# Reading an antibody interface on a Fido domain

Let's begin with a phenylalanine. It sits on a helix of our target, a Fido domain-containing protein from Candidatus Saccharibacteria, and offers a large, greasy ring amid neighbours that include an arginine, a glutamine and an aspartate. Keep it in mind as we compare variants of an antibody Fv.

Here is the target: MRYIDLEEILRLHFQIIADFGGSHGVRDENRLKSVVNAPKQSVFGQDQYATTCEKAAVYMRNIIGDHPFSDGNKRTAITVSGIFLMRNGYRLTAMPKDLEDFAVRVAVEHLEIPEIAEWLEKNSQKL

And here is the starting design: VH: QVQLVQSGAEVKKPGSSVKVSCKASGGTFSKLSISWVRQAPGQGLEYLGEVIVINDLTNYNKKFKGRVTITADKSTSTAYMELSSLRSEDTAVYYCARRTYRYNPSEPLEEYWGQGTMVTVSS VL: DVVMTQSPLSLPVTLGQPASISCRSSQSFLFLDFIISLNWFQQRPGQSPRRLIYKVSNRDSGVPDRFSGSGSGTDFTLKISRVEAEDVGVYYCMQYFLGLRTFGQGTKLEIK

Backbone model:
């Protein structure tokens, strides 16, 4: 399983702000560290999030919900989860508009991991 | 006025290192990304890497990983590119380029290039 | 690794006529289209490169409206509606993605 590390998330975030505008900055460093570690967590030697899509959903929910950055949290969440899927044998097939609309749903409706993972499964192709 | 001014031409021997400077003026240096691109004589453009000034994050073309080091000095508003273990094929004009963040998405993304620095590697 | 392939590499054009340059990316990142910036650069003889187009179709400040960019996915095009003498030079496409700049080989535009 190829995870996304802190340096990569920071680089992606700076690229997104450079392209779309907004304020740079980490709002909460501890929440950002949690975002990096949460997909890797295990309980009694078993991954808390077993599938690739569940782990991608953890990135998405936590970046959108915990707001580790000042701006660009939704776009950063989409990008991080999409790259994680790609590194691990999946390709998101949804159009960018549908991804942006879904990220808004995650934020507004406070979607949890099972529902986000199901959406990602329906909107990706195993490579 | 926004400018990037690079250090002067250099002649180097194989196996040595070169460090090219790129001084930025105008705007806020901490809001820049400084990229480095080279062009061998009669050839195309080749990317070396960049530094994101605010947090010193670097990204390198893997072709040059281990030989290139890119840094930024906020106190002098100057970025540096150092290329080690020089070879004759490293003979090129080296450009820096700056990109600024915008806080208003209706503003255009601005990009400016330095004048270039000729580095000649010969025995 | 992403490779950007330009066609043609040499483009002789009669003054006042249109010109078209193609650029193809070896990979498409469909869900990342919103963060991939396909740019076009002009390098006049003896000068530093100058960006003409960013994000596929946006002209930089001061770029004449005879220059236009289009495309999506892996296929992109730079068009010059009427070539002028000052347009002589080499044109590069470049993909900006996650802090990486990947240049095409260049297209040398000449007045014949």
């Amino acid at each position: 399983m190829r995870y996304i590390d802190l340096e990569e998330i920071l680089r992606l975030h700076f690229q997104i702000i450079a392209d779309f505008g907004g304020s740079h900055g980490v709002r909460d460093e501890n929440r950002l560290k949690s975002v990096v570690n949460a997909p890797k967590q295990s309980v009694f030697g078993q991954d808390q999030y077993a599938t690739t899509c569940e782990k991608a959903a953890v990135y998405m929910r936590n970046i959108i919900g915990d707001h580790p950055f000042s701006d660009g949290n939704k776009r950063t969440a989409i990008t991080v989860s999409g790259i994680f899927l790609m590194r691990n044998g999946y390709r998101l097939t949804a159009m960018p508009k549908d991804l942006e609309d879904f990220a808004v749903r995650v934020a507004v409706e406070h979607l949890e991991i099972p529902e986000i993972a199901e959406w990602l499964e329906k909107n990706s192709q195993k490579l | 006025q926004v400018q990037l001014v690079q250090s002067g031409a250099e002649v180097k021997k194989p196996g040595s290192s070169v460090k090219v400077s790129c001084k930025a003026s105008g705007g806020t240096f901490s809001k820049l990304s400084i990229s480095w691109v080279r062009q061998a004589p009669g050839q195309g453009l080749e990317y070396l890497g960049e530094v994101i000034v605010i947090n010193d994050l670097t990204n390198y073309n893997k072709k040059f990983k281990g030989r290139v080091t890119i840094t930024a000095d906020k106190s002098t508003s100057t970025a540096y590119m150092e290329l080690s273990s020089l070879r004759s094929e490293d003979t090129a004009v080296y450009y820096c380029a700056r990109r600024t963040y915008r806080y208003n998405p209706s503003e255009p993304l601005e990009e400016y290039w330095g004048q270039g620095t000729m580095v000649t590697v010969s025995s | 690794d992403v490779v950007m392939t330009q066609s043609p590499l040499s483009l002789p054009v009669t003054l006042g006529q249109p010109a078209s340059i193609s650029c193809r990316s070896s990979q498409s990142f469909l869900f990342l289209d919103f963060i991939i910036s396909l740019n076009w650069f002009q390098q006049r003889p003896g000068q530093s490169p100058r960006r003409l187009i960013y994000k596929v179709s946006n002209r930089d400040s001061g770029v004449p409206d005879r220059f236009s960019g289009s495309g999506s996915g892996t296929d992109f095009t730079l068009k010059i509606s009427r070539v002028e003498a000052e347009d002589v030079g080499v044109y590069y496409c470049m993909q900006y993605f996650l802090g990486l700049r990947t240049f095409g080989q260049g297209t040398k535009l000449e007045i014949k």

Every structure and outcome that follows was predicted by computer, and none was measured. I'll mark the binder's heavy and light chains with H: and L:, and leave target residues bare. Numbering runs sequentially along each chain and follows no antibody scheme.

Our phenylalanine is F14. At the start, H:I52 and H:Y101 lay against it, while CDR-L1 covered a largely nonpolar patch including F20, I78, I83 and M86. Each trial mutated the best design so far, initially this one.

## Trial 1: L:G99Y

Bearing the L:G99Y mutation, the binder was predicted to bind the target about as strongly as before. This CDR-L3 glycine had no lasting contact, whereas tyrosine reached R11. A ring can lie comfortably along an arginine, but here it brought no evident benefit, and the starting design stayed.

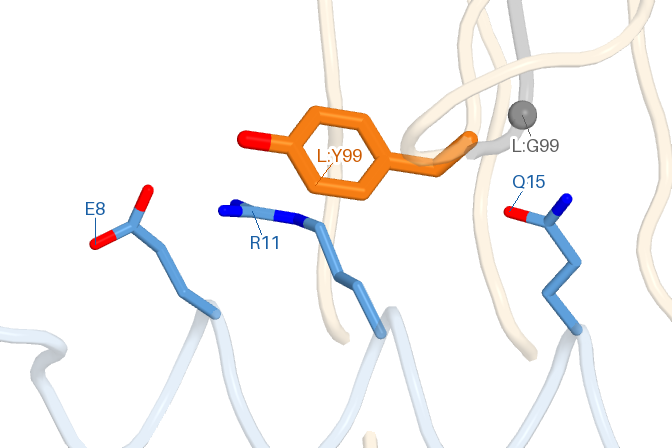
L:G99Y beside E8, R11 and Q15, with the old residue in gray, the new one in orange and the target's residues in blue. Here and below, any dashes link polar atoms that lie close in one sampled model; some don't hold up in repeat predictions, and the text doesn't count them.

## Trial 2: H:L109D

Carrying H:L109D, the binder formed a modelled interaction that roughly matched that of the best design so far. In CDR-H3, a leucine resting on D19 became a negative charge close to another negative charge. That usually costs something. Perhaps water screened it, or a new contact between H:L57 and R11 compensated. Leucine was retained.

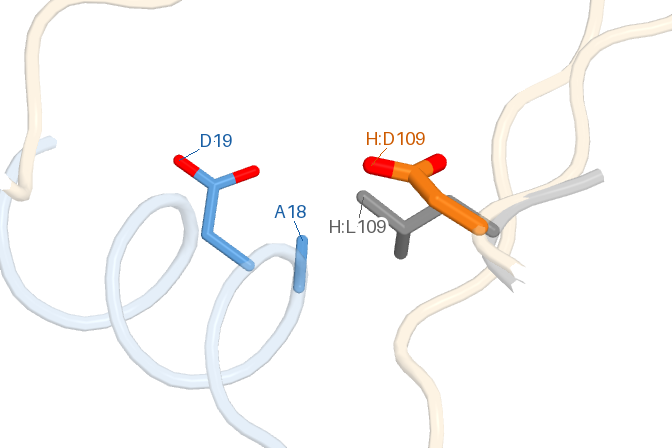
H:L109D with target residues A18 and D19.

## Trial 3: L:F31Y

With L:F31Y, the computed association with the target seemed to hold. The CDR-L1 ring still met G82 and L92, and it exchanged I83 for R91. Apparently there was room for a hydroxyl but no reward for it, and phenylalanine stayed.

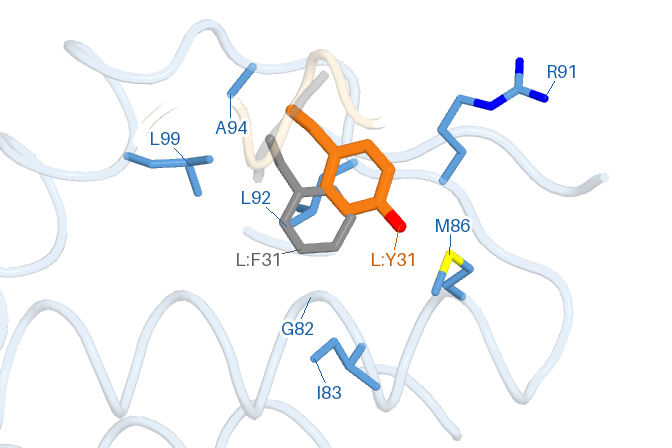
L:F31Y among target residues G82, I83, M86, R91 and L92.

## Trial 4: L:Y96H

The L:Y96H variant was expected to keep about the affinity of the best design so far. Tyrosine in CDR-L3 had leaned on Q15, which the smaller histidine only grazed, and H:L109 also left D19. Neither contact seemed to count for much in this setting. The mutation was not kept.

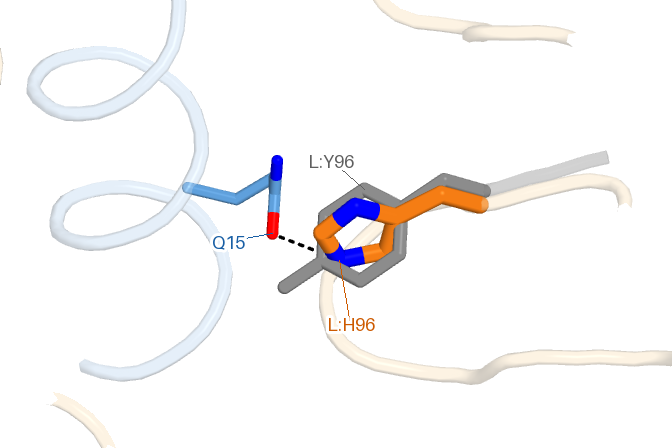
L:Y96H next to the target's Q15.

## Trial 5: H:R102K

Bearing H:R102K, the binder was predicted to bind with essentially unchanged strength. This CDR-H3 arginine only brushed G21 and G22 in a target loop, and lysine found no regular partner. The charge was preserved, and there was presumably little contact to lose. Arginine remained.

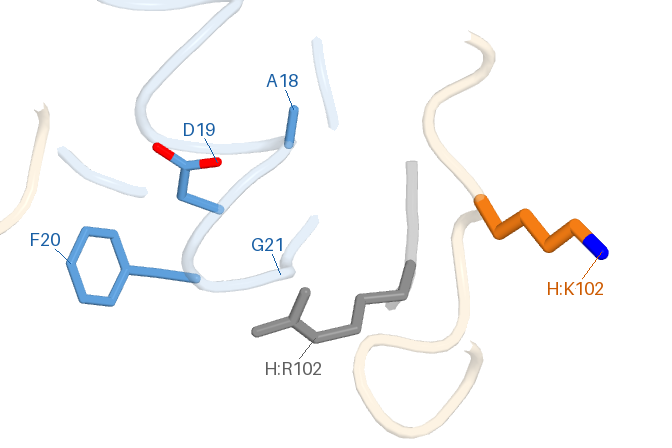
H:R102K near target residues A18, D19, F20 and G21.

## Trial 6: H:I52M

Carrying H:I52M, the binder had a computed interaction on a par with that of the best design so far. In CDR-H2, the longer, flexible methionine kept isoleucine's contact with F14 and also reached R11. Elsewhere, L:F31 picked up L99 while H:L109 lost D19. The reshuffle gave no net advantage and was set aside.

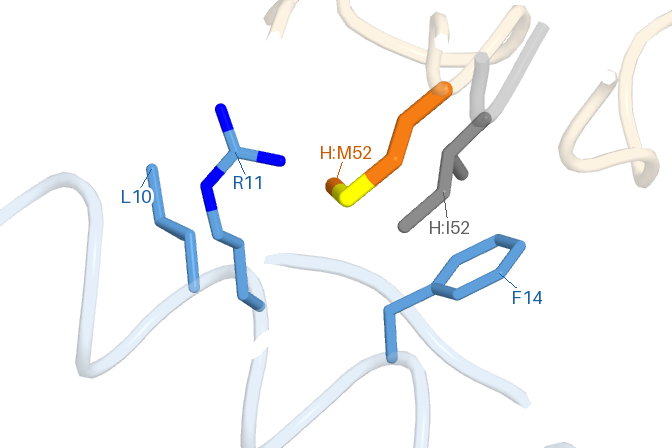
H:I52M with the target's L10, R11 and F14.

## Trial 7: H:R102Y

With H:R102Y, the modelled association seemed to deteriorate. Arginine's glancing contacts with G21 and G22 gave way to equally faint ones with I17, A18 and H24, and H:L109 came off D19. Since lysine had been tolerated, we might infer that this position preferred a flexible, positive side chain to a ring. Tyrosine was dropped.

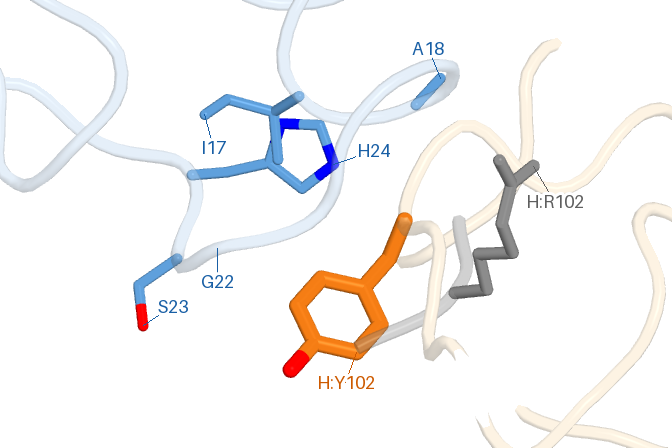
H:R102Y near I17, A18, G22, S23 and H24, with the old binder overlaid on the new pose.

## Trial 8: H:R99T

The H:R99T variant was predicted to retain roughly the same affinity. Notice what it gave up: a salt bridge from CDR-H3 to D19, with the short threonine making no stable contact in its place. H:L109 also lost D19, while H:L57 gained R11. Salt bridges pay a price for shedding water, which may be why this one seemed dispensable. The design stayed as it was.

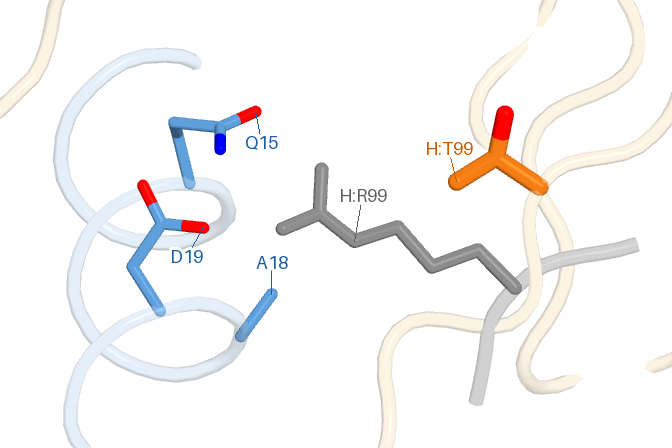
H:R99T beside target residues Q15, A18 and D19.

## Trial 9: H:R102I

Bearing H:R102I, the binder was predicted to bind less strongly. Arginine had skimmed G21 and G22, but the isoleucine variant could not be placed reliably on the target, so contacts cannot explain the result. It was not carried forward.

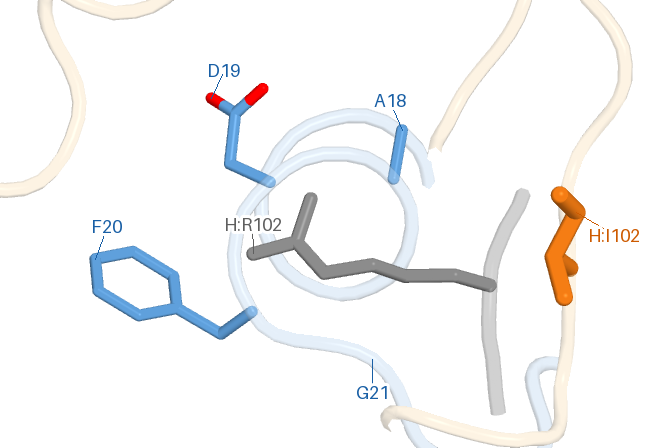
H:R102I with the target's A18, D19, F20 and G21.

## Trial 10: L:F34V

Carrying L:F34V, the binder formed a modelled interaction comparable to that of the best design so far. The CDR-L1 phenylalanine had spanned F20, R75 and I78, while valine met only F20. A small hydrophobic group was apparently enough, though it offered no gain, and the ring stayed.

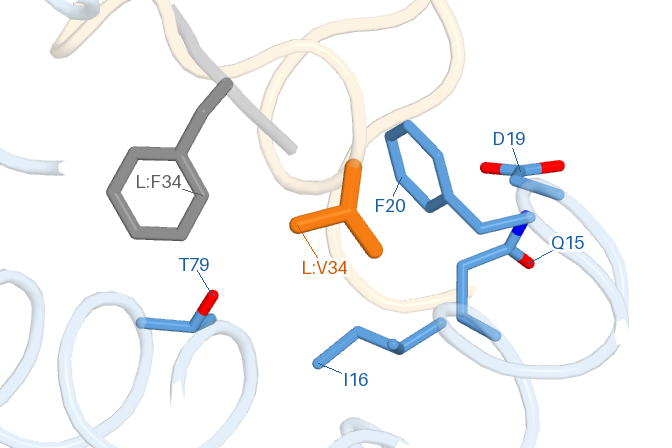
L:F34V near Q15, I16, D19, F20 and T79, with the old binder superimposed on the new pose.

## Trial 11: L:L98N

With L:L98N, the predicted association seemed to improve greatly. Leucine in CDR-L3 had simply rested against L12. Asparagine kept that contact, settled against E8 and hydrogen-bonded to it, and the residue also made a backbone hydrogen bond to Q15.

Think about the surroundings. L12 is nonpolar, but E8 and Q15 flank it a helical turn to either side. An amide of about leucine's size probably suited that mixed surface because it could fill the space and also satisfy a polar neighbour. This became the best design so far.

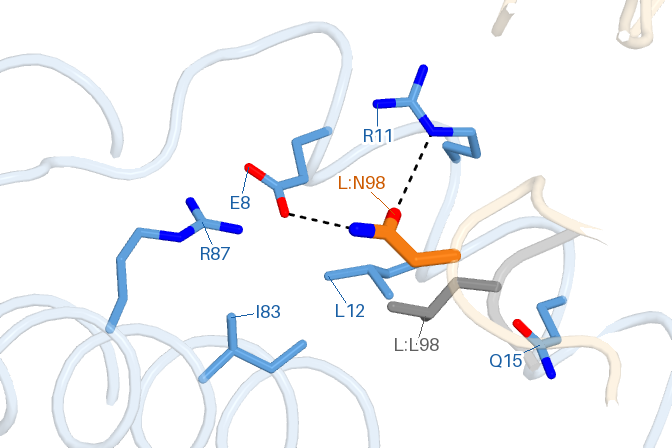
L:L98N among target residues E8, R11, L12 and Q15.

## Trial 12: H:Y103Q

The H:Y103Q variant was expected to keep about the affinity of that new best design. This CDR-H3 tyrosine lay against G22, their backbones hydrogen-bonded, whereas glutamine merely skirted F20, G21 and G22. H:Y101 lost F14 and H24, and L:I35 lost T79. In possible compensation, H:I54 reached F14 and H:R102 bonded to the backbone of D19. Tyrosine was retained.

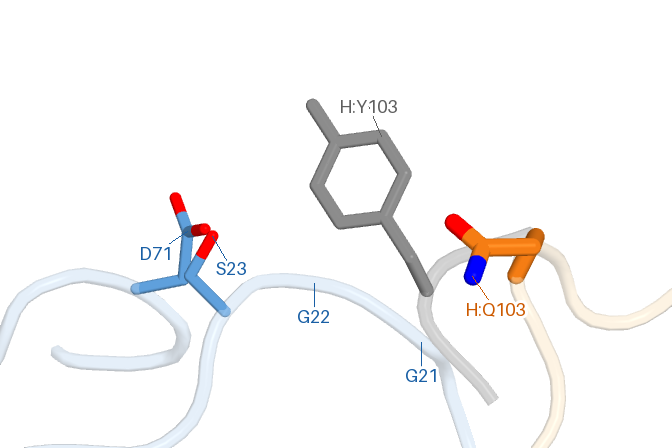
H:Y103Q beside the target's G21, G22, S23 and D71.

## Trial 13: H:S33A

Bearing H:S33A, the binder was predicted to bind the target more strongly. Here we are back at F14, which both serine and alanine touched from CDR-H1. The partner did not change, so contacts alone don't explain the gain. Plausibly, a plain methyl group suited the ring better than a hydroxyl that needed a hydrogen-bond partner. The mutation joined L:L98N in the best design so far.

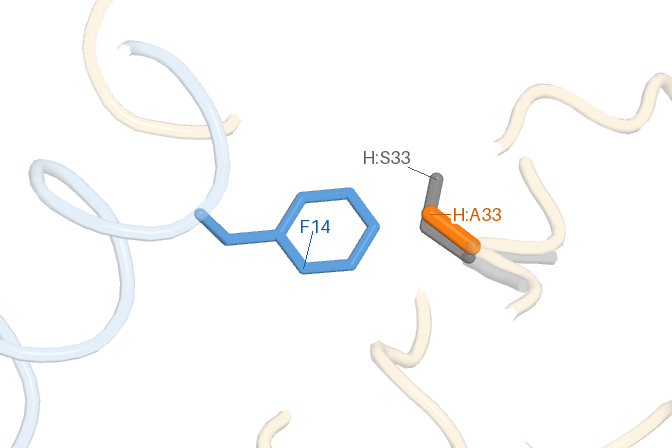
H:S33A next to the target's F14.

## Trial 14: H:L57Y

Carrying H:L57Y, the binder formed a computed interaction far weaker than that of the best design so far. Locally, this CDR-H2 change looked attractive: tyrosine kept leucine's contacts with E7, L10 and R11, added F14, and hydrogen-bonded to the backbone of E7. H:I54 also reached H24, and L:N98 gained a backbone hydrogen bond to R11.

But look at the neighbours. H:A33 lost F14, H:I52 lost R11, and H:Y101 lost I17. The bulky ring may have made its own contacts at the expense of a better fit around it. Leucine stayed.

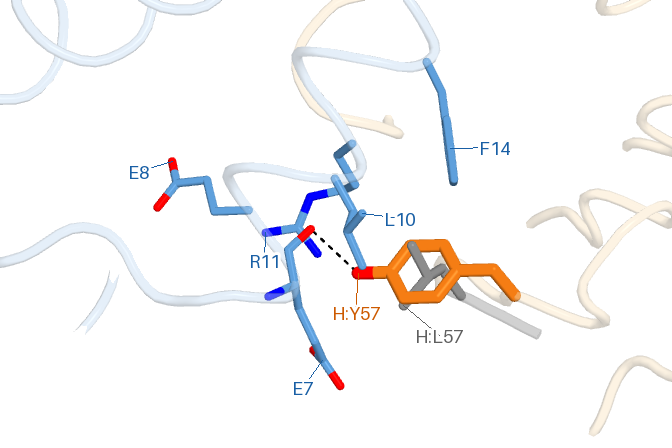
H:L57Y with target residues E7, E8, L10, R11 and F14.

## Trial 15: L:F97Q

With L:F97Q, the modelled association seemed to deteriorate sharply. The CDR-L3 phenylalanine had bridged L12 and I83, and glutamine held on to neither. The backbone hydrogen bonds from L:I35, L:Y96 and L:N98 to Q15 also vanished, although H:R99 gained a hydrogen bond to that residue. The ring probably served as a hydrophobic anchor that positioned the light-chain loops around Q15. It was retained.

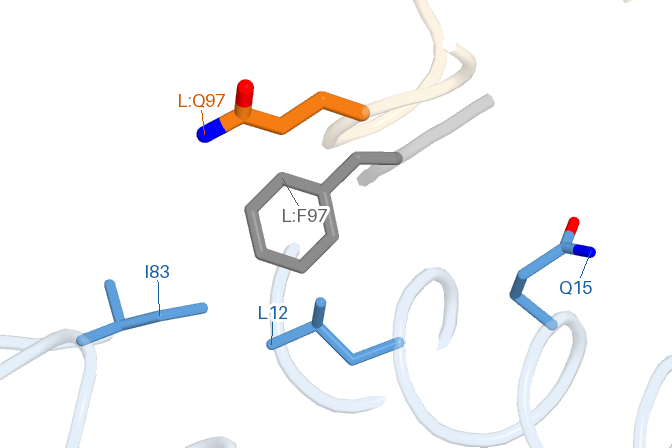
L:F97Q beside the target's L12, Q15 and I83.

## Trial 16: H:R102K

The H:R102K variant was predicted to lose a great deal of affinity. You'll remember that the same mutation was neutral in trial 5. By now, however, arginine hydrogen-bonded to the backbone of A18, and its own backbone paired with that of G22. Lysine kept neither bond, and neighbouring H:Y103 lost both its backbone bond and its packing with G22.

Arginine's broad guanidinium group had probably come to hold this stretch of CDR-H3 in place, a job that charge alone could not do. So a mutation tolerated in one design can be costly in a close relative. Arginine stayed.

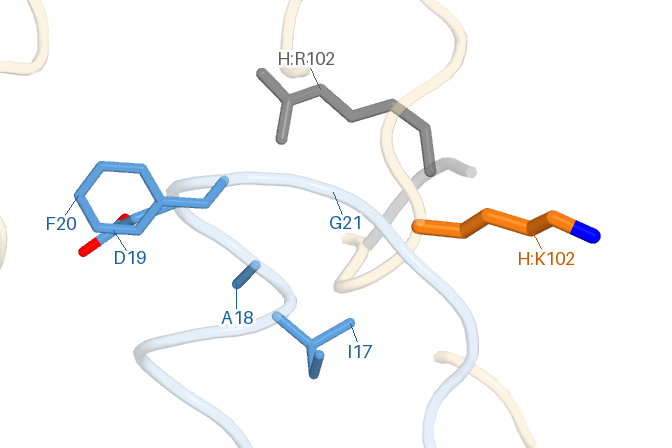
H:R102K near target residues I17, A18, D19, F20 and G21.

## Trial 17: H:T58Q

Bearing H:T58Q, the binder was predicted to bind with much the same strength. Threonine and glutamine alike made only passing contact with R11, suggesting that this CDR-H2 side chain contributed little. The mutation was not kept.

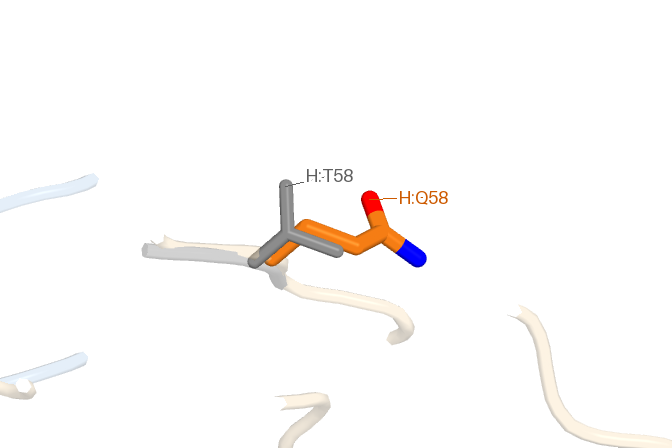
H:T58Q, with no target residue near enough to be drawn.

## What the target asks of a binder

The best design overall carried H:S33A/L:L98N, and its predicted binding was far better than that of the start.

Here is its sequence: VH: QVQLVQSGAEVKKPGSSVKVSCKASGGTFSKLAISWVRQAPGQGLEYLGEVIVINDLTNYNKKFKGRVTITADKSTSTAYMELSSLRSEDTAVYYCARRTYRYNPSEPLEEYWGQGTMVTVSS VL: DVVMTQSPLSLPVTLGQPASISCRSSQSFLFLDFIISLNWFQQRPGQSPRRLIYKVSNRDSGVPDRFSGSGSGTDFTLKISRVEAEDVGVYYCMQYFNGLRTFGQGTKLEIK

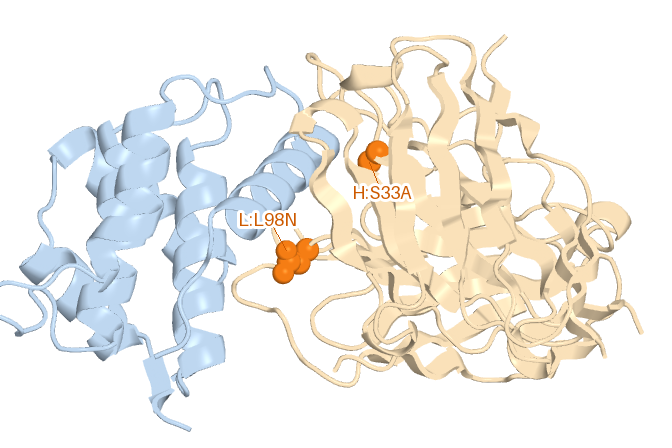
The whole final complex, with the target in pale blue, the binder in pale orange and the side chains changed by H:S33A/L:L98N as orange spheres.

So what should you take home? Along the helix bearing E8, L12 and Q15, the predictions favored a hydrophobic anchor beside a compact polar side chain. L:F97 covered L12 and I83, L:N98 hydrogen-bonded to E8, and the nearby light-chain backbone engaged Q15. CDR-L1 supplied further nonpolar cover, with some latitude at L:F31 and L:F34 in the starting design.

Around F14, they favored small, nonpolar H:A33 alongside H:I52 and H:Y101, with the moderately sized H:L57 against E7, L10 and R11. Where the helix gave way to the loop, they favored arginine at H:102, bonding to the target's backbone at A18 and G22.

They argued against a bulky ring at H:57, a polar replacement for L:F97, and replacing H:R102, even with lysine, once it was engaged. Extra contacts alone were no guarantee of a gain. What the predictions rewarded was a side chain that matched its patch of the target and left its neighbours well seated.